Designing a minibinder for a bacterial carbon-nitrogen hydrolase

The target is a nitrilase-related carbon-nitrogen hydrolase from bacteria, possibly a single domain of the full protein. The site is a largely hydrophobic stretch of beta strands and their neighboring loops.

Target sequence: RFEREDWDIAPGHGLQVFDTALGKIGVIICYDAEFPLLARALVDAGAEILLAPSCTETLAGYTRVKVGAMARALENQCITVHAPTVGAADWCPAVDANTGAAAIYGPPDLGFPETGILAQTDLNQPGWAMADISLDAISRVRREGAVLNHAHWCEQEKRTTAPVTRINGA

Starting minibinder, 81 residues: HRIFVGTGQGAMGIALKAEGRPAVPFEVRADDSPEEILEKIRDAFERVERDDADDDDPFAESFRRFFGDDDVDELIEEFRS

Structure prediction before any mutation:
């Protein structure tokens, strides 16, 4: 049984789902976006949109959060918003320049672009990405998509709770 | 619904707009901690729920400073359409 509708989990508390006119929104900040179980817990609590604000200095750091945000949209069939800071912060000398591009992702399936990218800015260019979204499109892809990632998530348990067999070489 | 996400000059902004509801804008700076980011997001949603939001300027003054008035004015025009 879960007691996590409001993210009141003894360790790691602080994950919250906001019930808004835009739908149920979760937040996966920076490094958290790189881990599937945090996002899935938000989605299990009803999140349809996940916000991923981040501050990454390197292309590799930006890329890890981007890969995470895209994967979370795929496996949960939801919208993710990757919102990195970009450029120099000359108002704060202790902060190095950041790398990134703003983007809005969805599952690459029914009702969404084949790339899973609804909008994005150019890398390291100040700018805006904008997309119209539909909560009905999220419900539809989860029910009628070419694949059913959201519905089939729990079918992994039988295989992940069994021991992994190590095969010794001769 | 419409999502705007922007970035530049060590900051980022998100604005969320549902038809018939005030926009929910918030801004994150490069020196914000994860806790500060979450608090800003929470405060933005709580302010809109209280119906305190003012549509005259849907974005914070600091947001205009980092992205320029022309860019923000263009975004405001998108909100009004």
């Amino acid at each position: 049984r879960f007691e996590r509708e409001d993210w009141d989990i003894a360790p790691g508390h602080g994950l919250q789902v906001f019930d808004t006119a835009l739908g149920k929104i979760g937040v996966i900040i920076c490094y958290d976006a790189e881990f599937p179980l945090l996002a899935r817990a938000l989605v299990d609590a009803g999140a349809e949109i996940l916000l991923a604000p981040s501050c990454t200095e390197t292309l590799a750091g930006y890329t890890r959060v981007k890969v995470g945000a895209m994967a979370r949209a795929l496996e949960n069939q939801c919208i993710t918003v990757h919102a990195p800071t970009v450029g120099a912060a000359d108002w704060c000398p202790a902060v190095d320049a950041n790398t990134g591009a703003a983007a809005i992702y969805g599952p690459p399936d029914l009702g969404f672009p084949e790339t899973g990218i609804l909008a994005q800015t150019d890398l390291n260019q100040p700018g805006w990405a904008m997309a119209d979204i539909s909560l009905d499109a999220i419900s539809r892809v989860r029910r009628e998509g070419a694949v059913l990632n959201h519905a089939h998530w729990c079918e992994q348990e039988k295989r992940t709770t069994a021991p992994v067999t190590r095969i010794n070489g001769a | 619904h419409r999502i705007f996400v922007g970035t530049g000059q060590g900051a980022m902004g998100i604005a969320l707009k549902a038809e018939g509801r005030p926009a929910v804008p918030f801004e994150v700076r490069a020196d914000d901690s994860p806790e500060e980011i979450l608090e800003k997001i929470r405060d933005a949603f709580e302010r809109v729920e209280r119906d305190d939001a003012d549509d005259d300027d849907p974005f914070a003054e600091s947001f205009r400073r980092f992205f320029g008035d022309d860019d923000v004015d263009e975004l405001i025009e998108e909100f009004r359409s």

Every structure and outcome here is a computer prediction, with nothing measured in a lab. Each variant is compared with the template, the best design so far, and its mutations are carried forward only if it becomes the new template. Mutations are always in the binder.

1. Do P34->V and F45->V together raise, lower or preserve binding? Both lie in the first helix, where P34 grazes target I29 and F45 rests on target F18, T20 and I25. Predicted binding is preserved, and the template stays. V34 packs against I29, while the shorter V45 no longer reaches I25, so a gain may offset a loss.

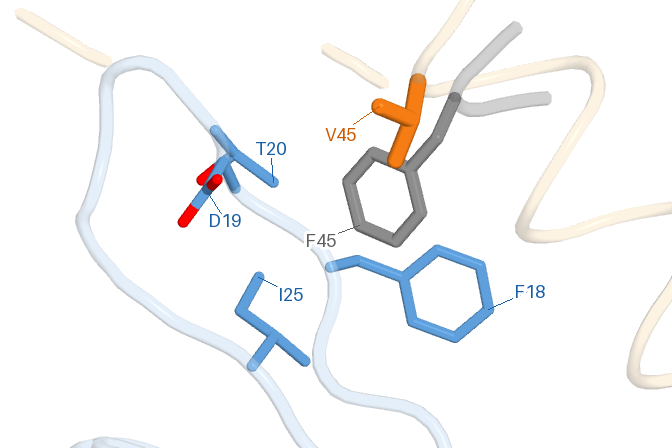
F45->V beside target F18, D19, T20 and I25, with the old side chain in gray, the new one in orange and target residues in blue. These views use one predicted model apiece and draw its polar contacts as dashes; the text goes by what most predictions agree on, which may be fewer bonds.

2. Does the D31->Q variant gain or lose affinity? D31, in a loop, lies against target W91 and C92. Neither, as predicted affinity is about the same. Glutamine keeps only the C92 contact, suggesting that the negative charge and the packing on W91 count for little.

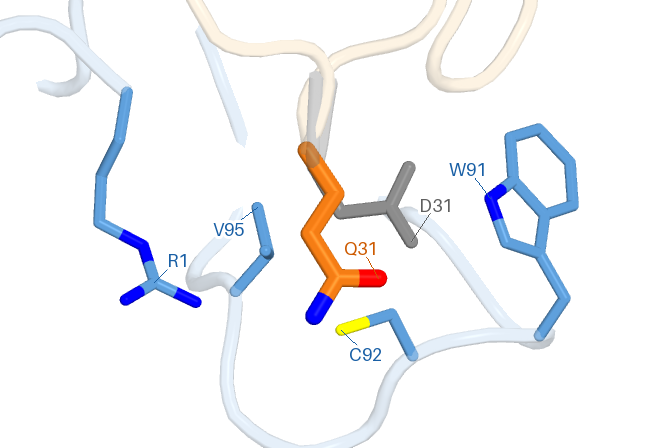
D31->Q beside target R1, W91, C92 and V95.

3. Is the variant with F59->Y and D71->P the better binder? F59, in the second helix, just brushes target W128, and D71, in the third, has no lasting target contact. No, it is predicted to be comparable. Neither new residue holds a contact, which probably explains the indifference.

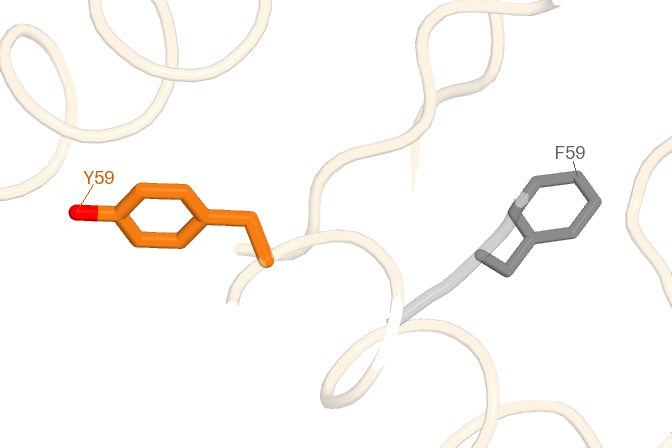
F59->Y, with the old binder laid onto the new pose and no target residue near enough to draw.

4. Would you expect G6->V and G8->A to help the binder engage the target? Both glycines are in the first strand, G6 lightly touching target A102, G127 and W128, and G8 target V86 and P126. Yes, they are predicted to help, and this variant becomes the template. V6 packs on W128 and A8 forms a backbone hydrogen bond with V86, although binder T7 loses its bond to that residue. Replacing flexible glycines plausibly steadies the strand, but neither mutation can take the credit alone.

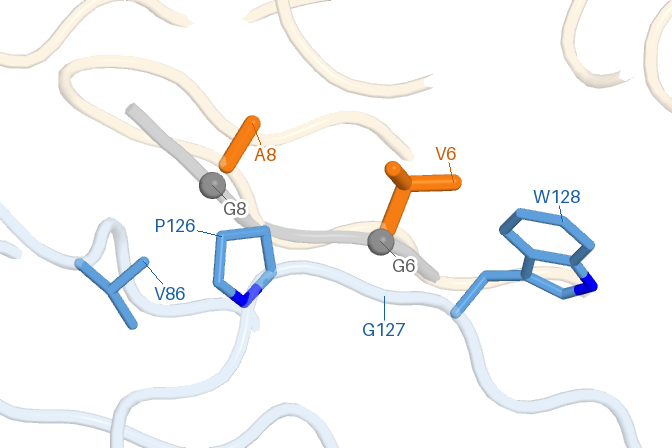
G8->A and G6->V beside target V86, P126, G127 and W128.

5. How does affinity change with A30->L and L38->R? Loop residue A30 skims target C55, T85, V95 and N98, while L38, in the first helix, packs on target V27 and I29. Predicted affinity falls sharply. L30 reaches C55, W91 and V95, and R38 forms a salt bridge with target D32 but loses V27. Putting a charge on a hydrophobic patch may be costly, or the leucine may crowd its loop; this variant cannot separate the two.

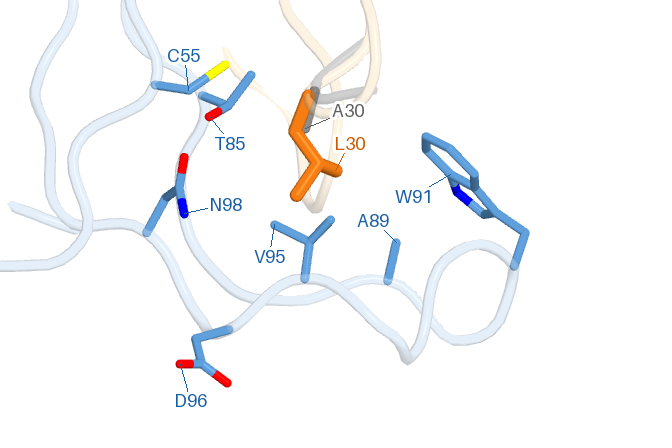
A30->L among target C55, T85, A89, W91, V95, D96 and N98.

6. Does Q9->D raise, lower or preserve binding? Q9, in the loop after the first strand, lightly touches target V86, A88, W91 and P126. It lowers predicted binding. Aspartate grazes the same residues, plus G87, so the contacts say little. Its charge may sit poorly in these mostly nonpolar surroundings.

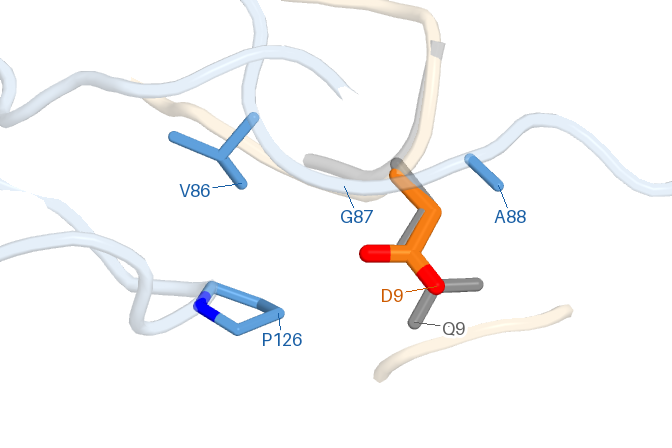
Q9->D beside target V86, G87, A88 and P126.

7. Does the H1->V variant gain or lose affinity? H1 begins the first strand, packing on target L22, I133 and L135 and making a backbone hydrogen bond with I133. Predicted affinity is essentially unchanged, so the template keeps histidine. Valine gives up the packing on I133 but retains the rest, and appears to be an adequate substitute.

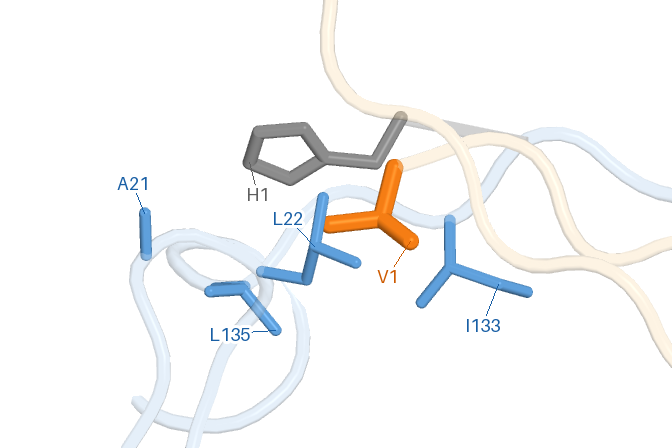
H1->V beside target A21, L22, I133 and L135.

8. Is the F4->L variant the better binder? F4, in the first strand, lies across target W128 and M130. Yes, it is predicted to be better, and it becomes the template. Leucine touches the same residues, and binder F79 now reaches M130, though a few contacts elsewhere fade, including that of binder V6 with W128. The smaller side chain may let the third helix settle closer.

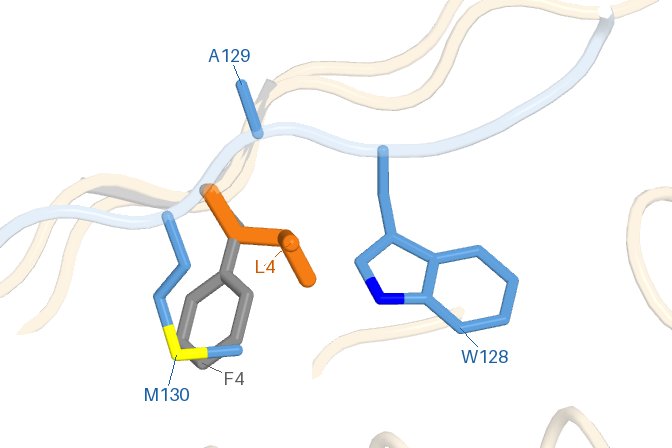
F4->L beside target W128, A129 and M130.

9. Would you expect D31->Y to help engagement? In the present template, this loop aspartate is hydrogen-bonded to target W91. No, it is predicted to hinder it. Tyrosine loses that bond and leans on target V95 instead. Since glutamine was tolerated despite also leaving W91, the bulky ring may be the greater problem.

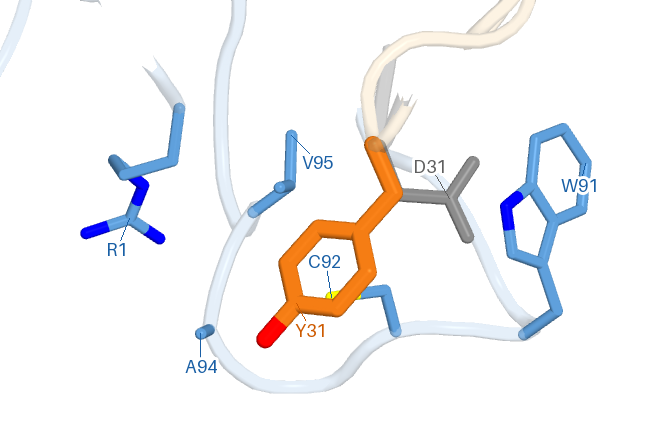
D31->Y beside target R1, W91, C92, A94 and V95.

10. What happens to affinity with L16->M? L16, in the second strand, rests on target L22. Predicted affinity holds steady. Methionine contacts target I25 and L51 instead, apparently trading one hydrophobic fit for another of similar worth.

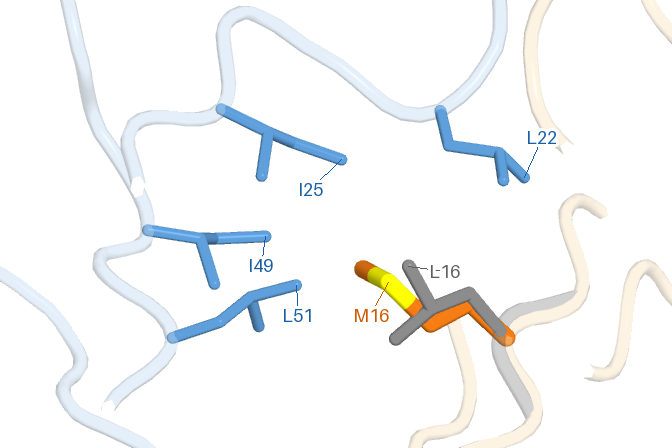
L16->M among target L22, I25, I49 and L51.

11. Does E46->D raise, lower or preserve binding? E46, in the first helix, has only a glancing contact with target E5. It preserves predicted binding. The shorter aspartate keeps the charge and has no steady partner, suggesting that this position contributes little.

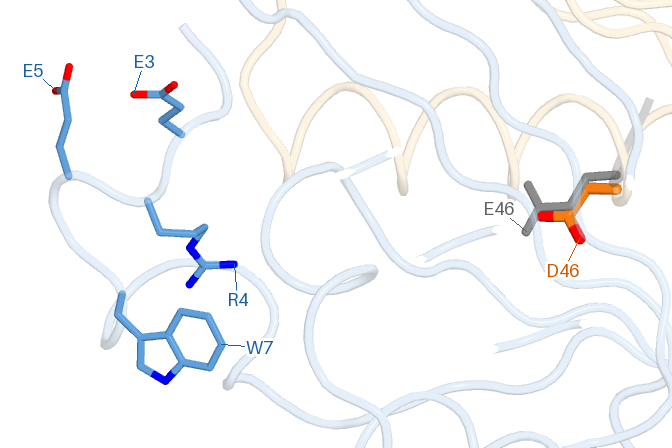
E46->D near target E3, R4, E5 and W7.

12. Does the variant with M12->H and R29->Y gain or lose affinity? M12, in the second strand, nestles against target P53, A83, P84 and T85, and R29, in the third, lies on target W91. It is predicted to lose affinity. H12 keeps those neighbors and adds a hydrogen bond to the A83 backbone, while Y29 only grazes W91. A polar ring may suit the pocket less than flexible methionine does, or the weaker W91 contact may be responsible.

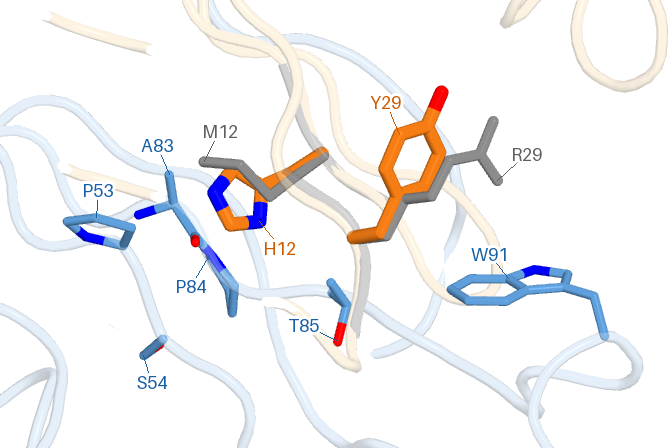
M12->H and R29->Y beside target P53, S54, A83, P84, T85 and W91.

13. Is the variant with H1->V and V48->F the better binder? H1 sits against target L22, I133 and L135, while V48, in the first helix, makes no lasting target contact. Yes, it is predicted to be better, and both mutations enter the template. V1 behaves as before, and F48 reaches target L22. Because H1->V alone made little difference on an earlier template, the added hydrophobic contact from phenylalanine is the likelier cause.

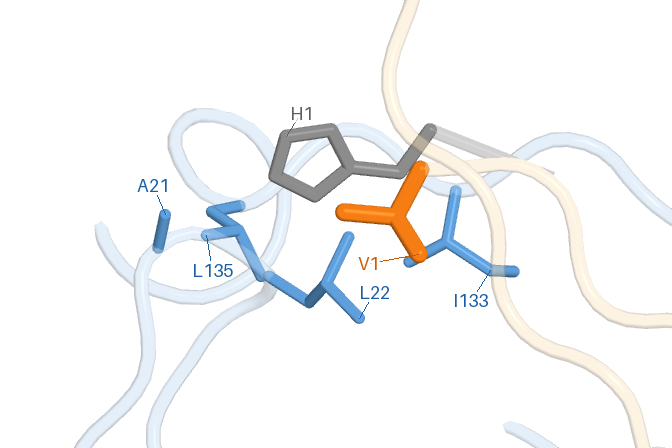
H1->V next to target A21, L22, I133 and L135.

14. Would you expect I3->Q to help engagement? I3 points from the first strand into a cluster of target I49, V81, I104 and I133. No, the prediction is that it hinders engagement. Glutamine keeps the backbone hydrogen bond to target A131 but packs only on I104. A polar amide probably fills this greasy pocket poorly.

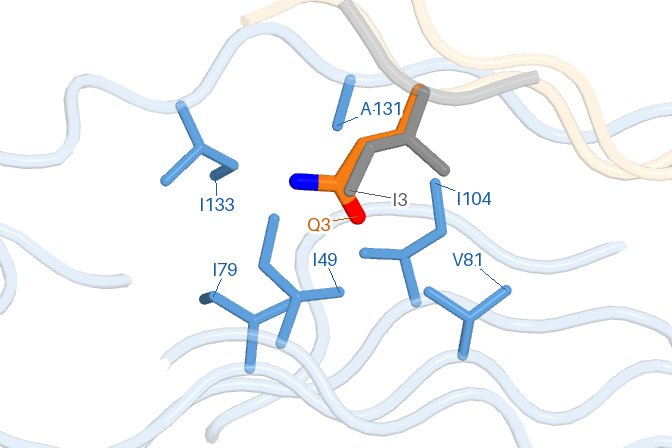
I3->Q among target I49, I79, V81, I104, A131 and I133.

15. How does affinity respond to R2->Y and E35->D? R2, in the first strand, packs on target M130 and forms a salt bridge with target D132, while E35, in the first helix, brushes target H13. Predicted affinity falls. Y2 touches D132 but cannot pair with its charge, and D35 only skims target P11 and H13. The lost salt bridge is the more plausible cause, though neither mutation is tested alone.

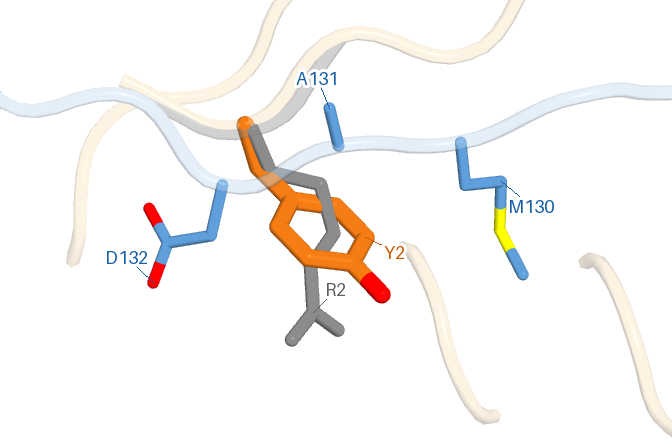
R2->Y beside target M130, A131 and D132.

16. Does D56->L raise, lower or preserve binding? D56 is in the second helix and has no steady contact with the target. It raises predicted binding, and this variant becomes the template. Leucine makes no steady contact either. Elsewhere, binder I14, R29 and D31 pick up target V81, W91 and C92, respectively, while binder L16 leaves target L22. The contacts offer no direct explanation, though leucine favors helices more than aspartate does and might stabilize the binder's fold.

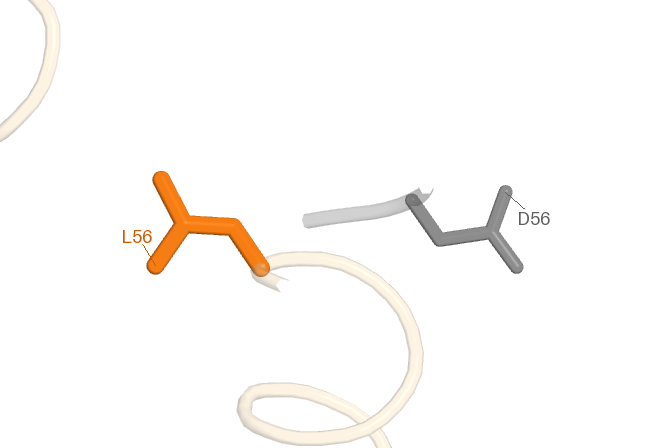
D56->L, with the old binder laid onto the new pose and no target residue near enough to draw.

17. Does the variant with A18->R and R42->A gain or lose affinity? Loop residue A18 grazes target L22, and R42, in the first helix, hydrogen-bonds to target Q16 and packs on target F18. Neither, with predicted affinity about level, so the template stays. R18 bonds to the backbone of target A21, while A42 keeps F18 but loses Q16. The changes could cancel, or each could be minor.

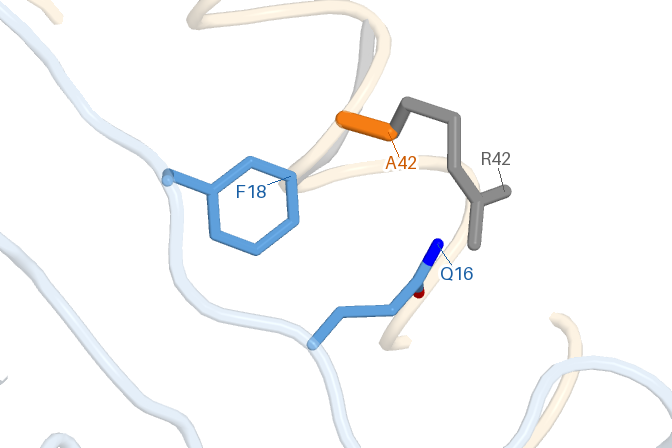
R42->A beside target Q16 and F18.

18. Is the variant with R42->A alone the better binder? The template's R42 again contacts target Q16 and F18. No, it is predicted to be comparable. Alanine still touches F18, so the Q16 hydrogen bond seems dispensable, and A18->R apparently added little in the previous variant.

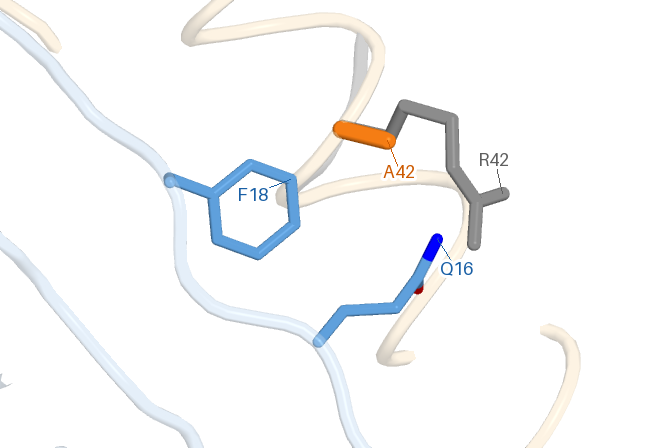
R42->A as a single mutation, with target Q16 and F18.

The best design overall is variant 16, which carries H1->V, F4->L, G6->V, G8->A, V48->F and D56->L. It is predicted to bind far better than the starting design, and its interface is modelled with confidence.

Final sequence: VRILVVTAQGAMGIALKAEGRPAVPFEVRADDSPEEILEKIRDAFERFERDDADDLDPFAESFRRFFGDDDVDELIEEFRS

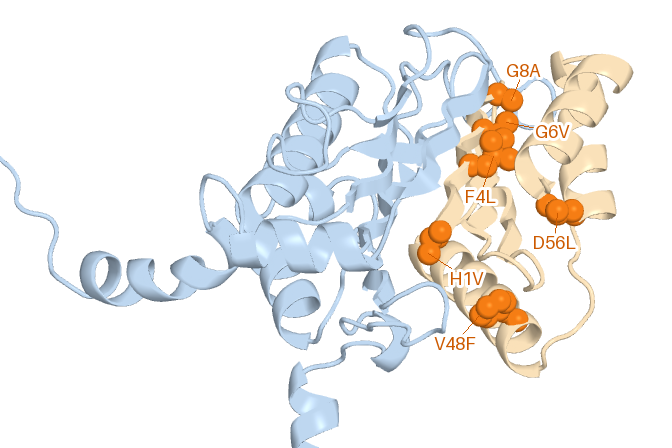
The final complex, with the target in pale blue, the binder in pale orange and side chains that differ from the start as orange spheres.

What does this target want from a binder? The predictions favor a first strand that pairs through its backbone with target G127, A129, A131 and I133, then bonds to target V86 as it turns. Along that strand, they favor hydrophobic I3 and V5 facing target V81 and I104, leucine over phenylalanine at position 4 against target W128 and M130, and valine and alanine over the glycines at 6 and 8. Arginine at position 2, paired with target D132, appears worth keeping.

The rest of the modelled interface is mainly hydrophobic. Binder M12 and I14 cover the region around target A83, while I37, L38, I41 and F45 line target F18, I25, V27 and I29. Phenylalanine at 48 extends this face to target L22, and leucine at 56 is favored without a steady target contact. Positions 1, 16, 42 and 46 tolerate the substitutions tried.

The predictions argue against glutamine at 3, aspartate at 9 and tyrosine at 31. They also disfavor the pairs A30->L with L38->R, M12->H with R29->Y, and R2->Y with E35->D. The first two pairs lose predicted affinity despite adding a salt bridge or hydrogen bond, so a new polar contact is a poor reason to disturb hydrophobic packing at this site.